Student: What surface of the target, thioredoxin from Puccinia, does this minibinder cover?
Target: MRYNGLQQAFPSVSLENKPIVIEFWAAWCASCKHIGPTFEGLSDQWSHKLTFVLVDVDDKAFGFEFSRGHGVRAMPTFQIIVDGVKVSELVGADQEKLVRWLLDCFRV
Starting binder: GLRIRVEFEYDPDDPDRIRITITIEDDEGNRARIKAVVRAPPDRIDRVLAQFVRLFRLPPELLREARRSRRRSVTIDITV

The two are predicted to dock like this:
Amino acid sequence: MRYNGLQQAFPSVSLENKPIVIEFWAAWCASCKHIGPTFEGLSDQWSHKLTFVLVDVDDKAFGFEFSRGHGVRAMPTFQIIVDGVKVSELVGADQEKLVRWLLDCFRV
Amino acid sequence: GLRIRVEFEYDPDDPDRIRITITIEDDEGNRARIKAVVRAPPDRIDRVLAQFVRLFRLPPELLREARRSRRRSVTIDITV
């Protein structure tokens, strides 16, 4: 599904109305480590429009059960949440795909 | 019990940039950590935290502690 919400230019860049971009990752995930700088750079660039959230799970914990509750079965997984609803998801650690996915989801 | 610790780190060069870390640990040592950077006025952290409580279904006690400390907090620590 292609989310077209940025066509409306989130004109109120209020904290309560920003979409959330979540990365689910684990410290044991080598590919997660390599994509970390890209995610951080995107958060710096887009922080006025989007809230970026990193969820770090371990192999036996609440975070793992939390991730499964969001349908996450592979690391890393990225999700876009708007008004509490998951509107898009990307699985995998491909930097170019991540950037393109964000641009496609939020194109004006 | 569930132990929840929220830490706020403020950038002195960009005071509206707030780094939030939420650490959740149960009695067996299982741990999850939620990290985010948000842009908010320094005295609106309760609104930011409310968003995370709703999204991640965190205990509402966390909001009560945040609202009690109406000033800019560095750390909130609760056990439920």

Tutor: It covers an exposed strand edge and the helices and loops around it. The binder's third strand pairs with the target's backbone at L54 and D56, while its first helix lies against target I20, I22, V53 and F66. All structures here are computed, and the binding effects are predictions from scoring those models, not measurements.

Student: What happens with the binder edits R17M and A36E?

Tutor: Predicted affinity falls sharply, and the model cannot place the binder reliably. In the starting design, R17 forms a salt bridge with target D44, and A36 rests on target V53. Methionine cannot keep that charge pairing, and glutamate brings charge to a nonpolar contact. Either could be responsible.

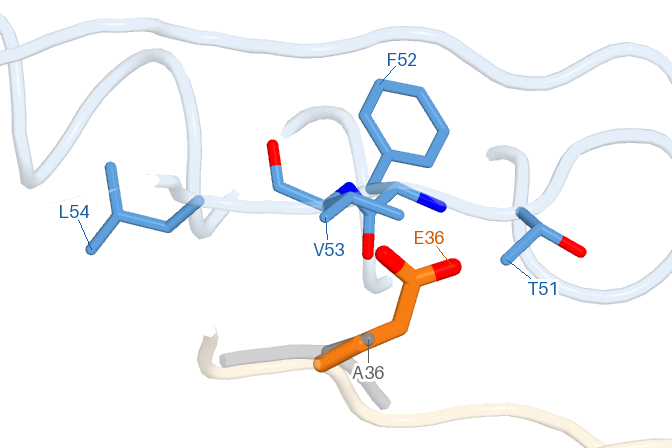
A36E, laid onto the earlier pose near target T51 to L54, with the old side chain gray, the new one orange and target residues blue. In every panel, a dashed line is a polar contact in that particular model; only those that persist from model to model count as bonds in the text.

Student: And R31P, on the third strand?

Tutor: It is inferior to the starting design by the score. R31 makes a backbone hydrogen bond to target D58, whereas proline only grazes D59. Proline lacks an amide hydrogen and restricts the backbone, which probably suits this strand poorly.

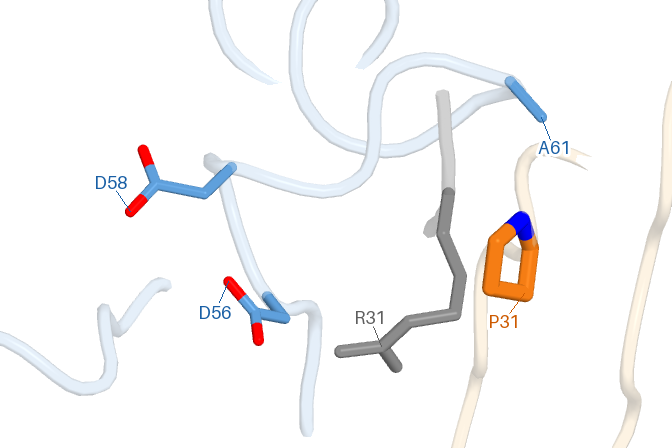
R31P beside target D56, D58 and A61.

Student: What about its neighbor, with A32I?

Tutor: Predicted affinity rises, and this becomes the working design. Alanine touches target F62, while isoleucine reaches V57, G63 and F66 as well. Binder L55 also picks up target I22. The branched hydrocarbon seems to fill out a nonpolar patch.

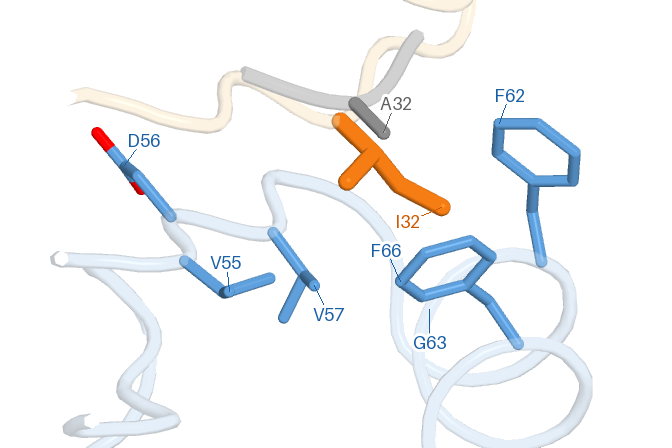
A32I near target V57, F62, G63 and F66.

Student: How do D26L and I32R fare together?

Tutor: The candidate comes out far behind in the prediction, with no dependable binding pose. Binder D26, on the second strand, and I32 both touch target F62 in the working design. Arginine's charge may be unwelcome among the nonpolar residues there, but I cannot separate its effect from the leucine's.

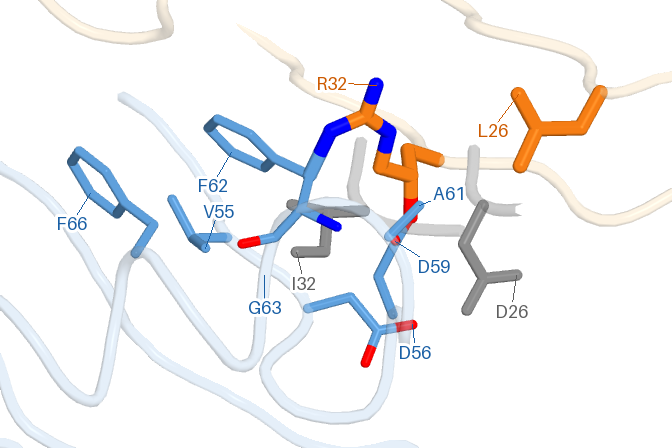
I32R and D26L, with target A61, F62, G63 and F66.

Student: What does N30R do?

Tutor: Predicted affinity holds about level, so the edit is not kept. At this end of the third strand, both side chains lie against target D59 and F62, and arginine adds a salt bridge to D59. Perhaps that pairing only repays the cost of displacing water.

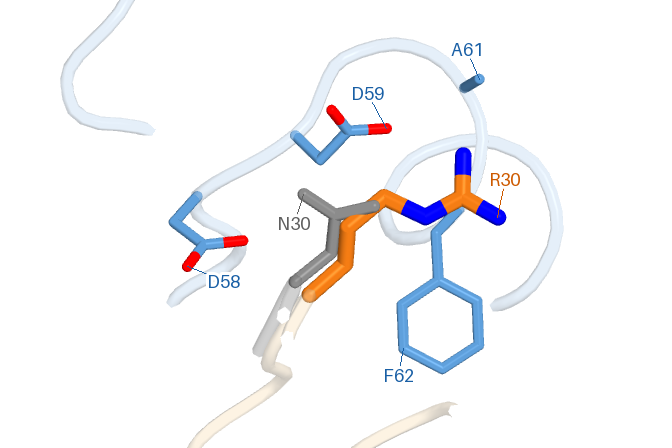
N30R near target D59 and F62.

Student: And A40G, in the loop after that strand?

Tutor: It is greatly inferior by the score, and the model loses confidence in the pose. Alanine only brushes target L15, so that contact hardly explains the loss. Glycine's flexibility may loosen the loop.

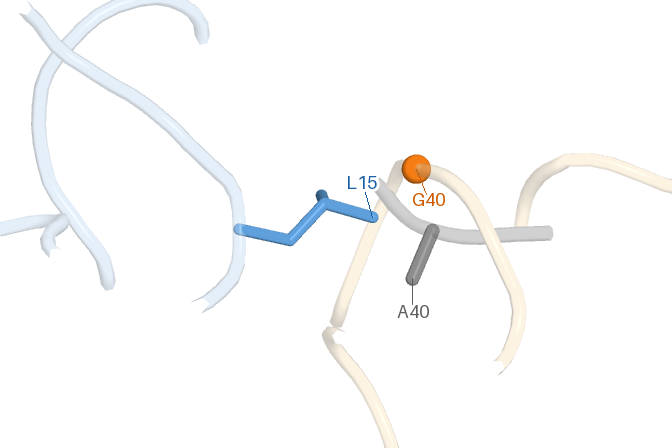
A40G, laid onto the earlier pose beside target L15.

Student: How about V38T?

Tutor: It comes out ahead in the prediction and becomes the working design. Valine, late in the third strand, scarcely meets target T51. Threonine has a similar shape, but rests on T51 and hydrogen bonds to both it and target K18. Backbone bonds also appear from binder V37 to target F52 and from binder R39 to target S47, although binder R44 loses its salt bridge to target E16. The hydroxyl appears to help seat the strand.

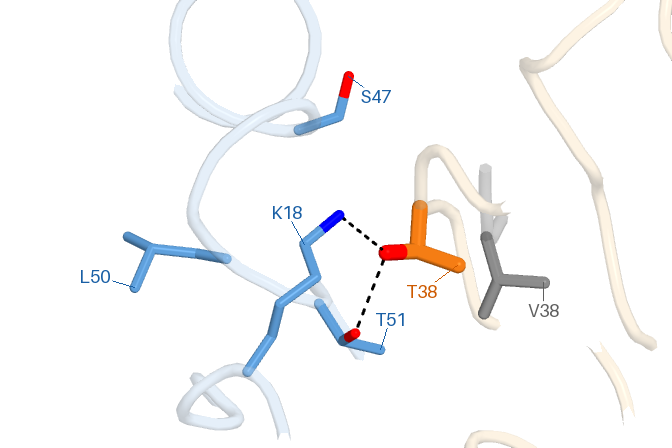
V38T among target K18, S47, L50 and T51.

Student: What comes of R31Y with A36M?

Tutor: Predicted affinity falls. Tyrosine keeps arginine's backbone bond to target D58, adds main-chain pairing and leans on that residue. Methionine extends alanine's V53 contact to target T51. These added contacts do not explain the decline, and neither edit can be singled out.

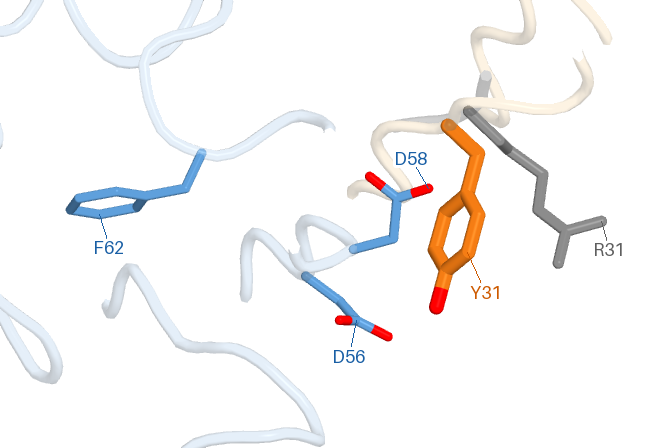
R31Y near target D56, D58 and F62.

Student: And I32A combined with R39F?

Tutor: This candidate is superior by the score, and both edits enter the working design. Isoleucine's contacts with target V57, F62 and F66 give way to alanine's with D59, A61 and F62. At the strand's far end, phenylalanine keeps arginine's backbone bonds to target K18 and S47 and still lies on H48. Binder R19 gains a salt bridge to target E40, while binder R33 trades its backbone bond with D56 for one with D59.

Student: But didn't isoleucine help earlier?

Tutor: It did in the prediction, before V38T and R39F were present. The preferred residue may depend on how the strand sits, or phenylalanine may outweigh a loss at position 32. The credit belongs to the pair.

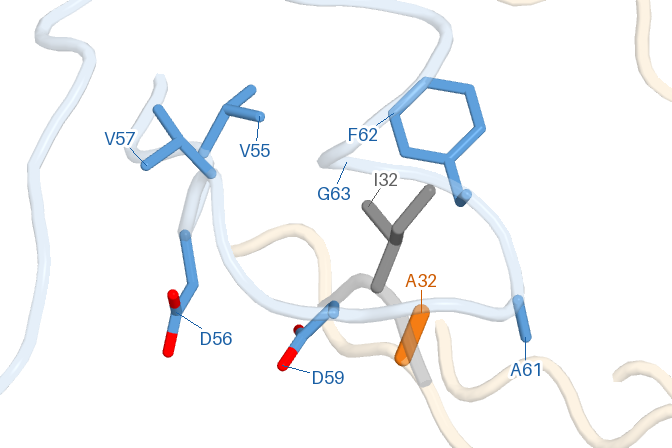
I32A near target V57, D59, A61 and F62.

Student: What does I34T do, midway along the strand?

Tutor: Predicted affinity drops steeply. Isoleucine lies against target F62, and threonine touches both F62 and V55, but the binder shifts. It loses the R19 salt bridge and the contact between its I24 and target F62, though R33 gains bonds to target D56. A hydroxyl probably suits these nonpolar surroundings less than it suits the polar partners of T38.

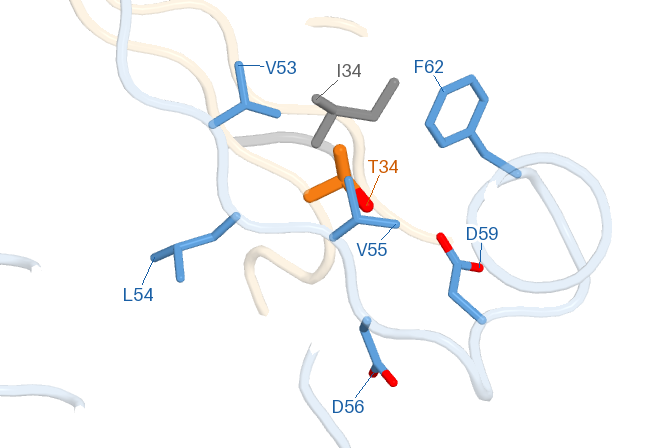
I34T beside target V53, V55 and F62.

Student: And D26P?

Tutor: It lands far behind in the prediction. Aspartate only skims target A61, and proline makes no lasting contact with the target. The R19 salt bridge disappears, as does the contact of binder A32 with target A61. Proline may distort the second strand and so move its neighbors.

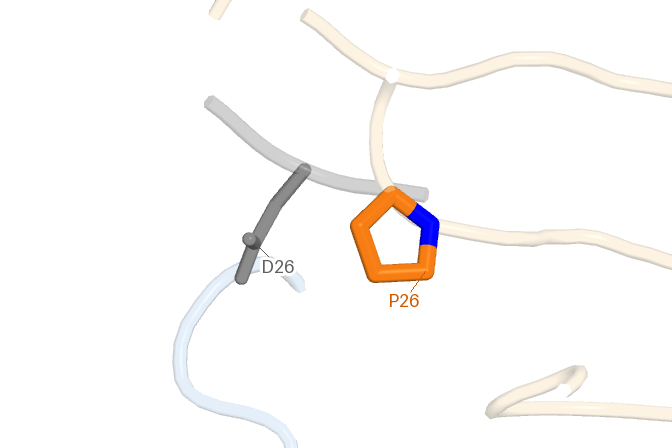
D26P, with the old binder laid onto the new pose and no target residue close enough to draw.

Student: What about A32H?

Tutor: By the score, it is markedly inferior. Alanine sits against target D59, A61 and F62, whereas histidine meets F62 and G63 and hydrogen bonds to the G63 backbone. Further along, binder K35, A40 and F56 lose their packing on target L54, L15 and V53, respectively. A rigid, polar ring may disturb the fit in a way that alanine and isoleucine do not.

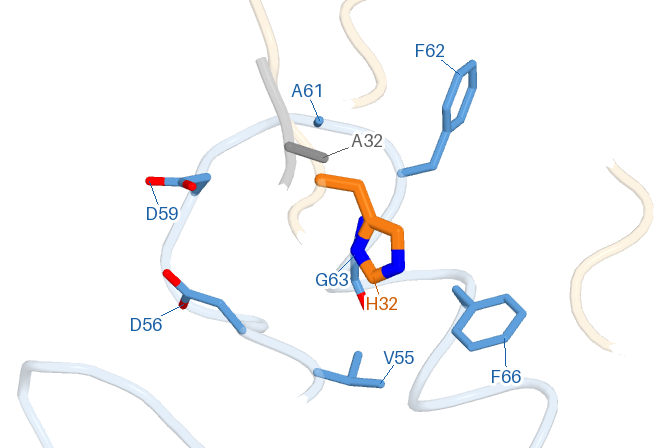
A32H near target D59, A61, F62 and G63.

Student: How does A36E fare by itself?

Tutor: Predicted affinity falls heavily, and no reliable pose emerges. Alanine's methyl group lies on target V53, where a carboxylate would probably be shut away from water without a partner. This edit alone is enough to upset the working design, so it may explain the earlier result with R17M too.

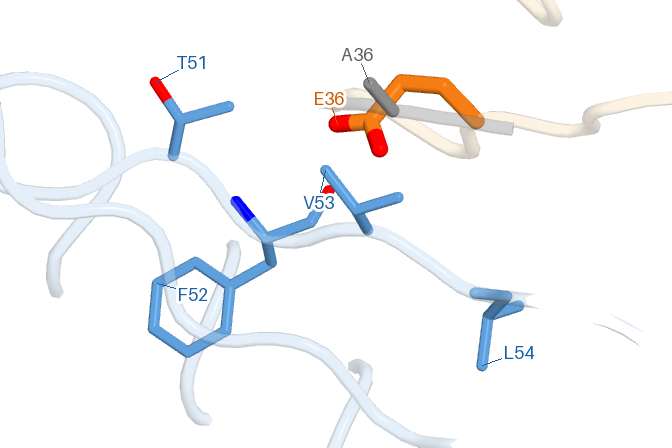
A36E against target T51, F52, V53 and L54.

Student: And A40R?

Tutor: It comes out a long way behind in the prediction. Alanine now rests on target L15, but arginine finds no stable contact, and binder R44 loses L15 as well. Taken with the glycine result, this suggests the loop needs a small side chain without extra backbone freedom.

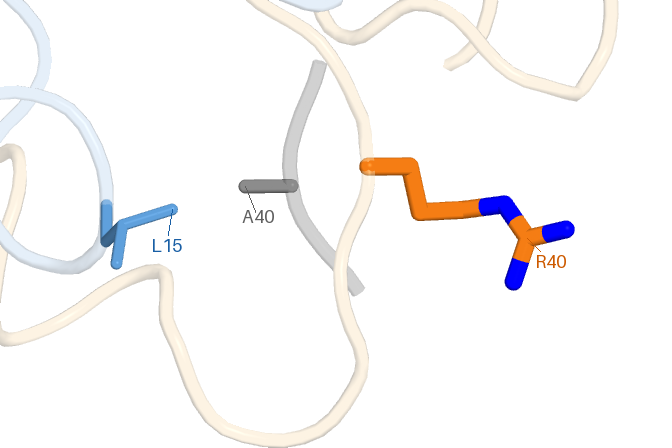
A40R beside target L15.

Student: What happens with K35R and F39H?

Tutor: The candidate roughly ties by the score, and the working design stays. Like lysine, arginine pairs its backbone with target L54 and lies against it. Histidine keeps phenylalanine's backbone bonds and H48 contact, adding packing and a hydrogen bond with target S47, to no evident benefit.

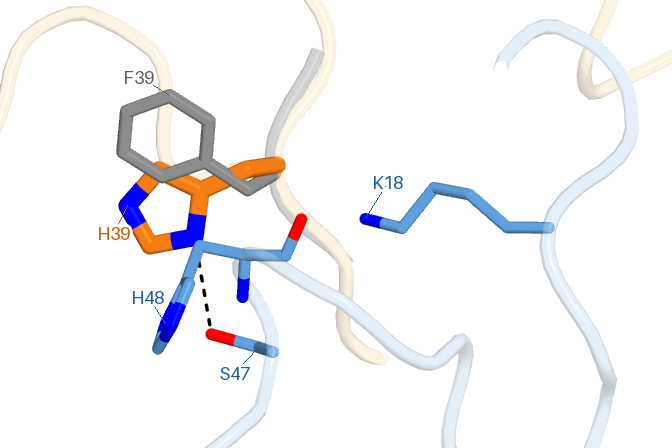
F39H with target K18, S47 and H48.

Student: And K35R alone?

Tutor: Predicted affinity is essentially unchanged, so lysine remains. Both long side chains lie on target L54 and keep the same backbone pairing. That suggests F39H is also close to neutral.

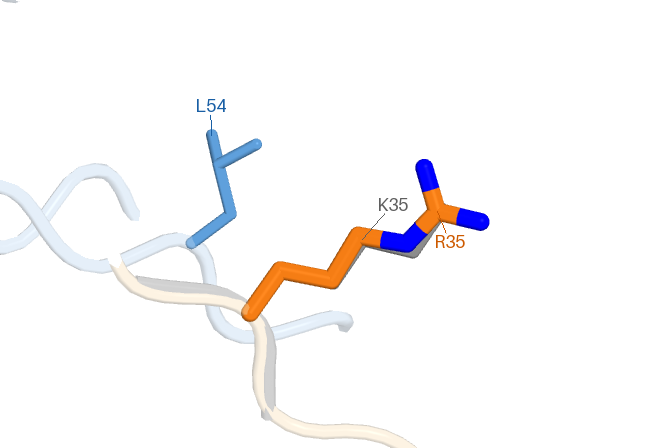
K35R alongside target L54.

Student: Which design is best overall?

Tutor: The one from the I32A and R39F candidate. It is far ahead of the start in the prediction, with a confidently modelled interface. Position 32 is alanine again, so the net edits are V38T and R39F.
Final binder: GLRIRVEFEYDPDDPDRIRITITIEDDEGNRARIKAVTFAPPDRIDRVLAQFVRLFRLPPELLREARRSRRRSVTIDITV

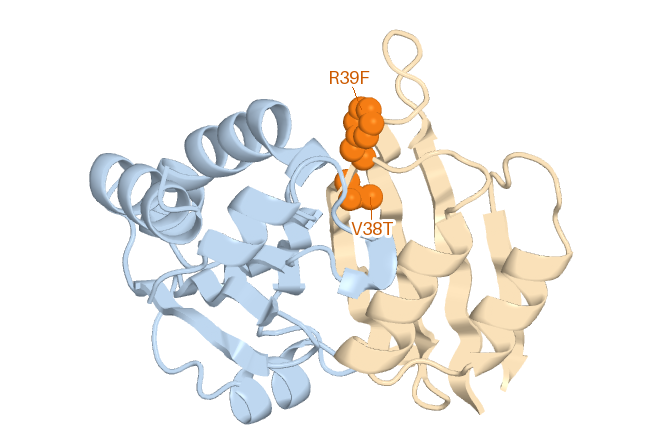
The final complex, with the target pale blue, the binder pale orange and side chains that differ from the start as orange spheres.

Student: So what does this target want from a binder?

Tutor: The predictions favor a strand that pairs with the backbone of target F52 and L54, with nonpolar residues facing V53 and F62. On the binder, that means alanine at 36, isoleucine at 34, and alanine or isoleucine at 32, depending on context. Threonine at 38 supplies a hydroxyl for target K18 and T51, phenylalanine or histidine at 39 meets H48, and alanine at 40 meets L15. Lysine and arginine serve equally at 35.

Binder L55 and F56 cover target I20, V53 and F66, and binder R17, R19 and R47 pair with target D44, E40 and E16, though no candidate tests these individually. The predictions disfavor proline at 26 or 31, histidine at 32, threonine at 34, glutamate at 36, and glycine or arginine at 40.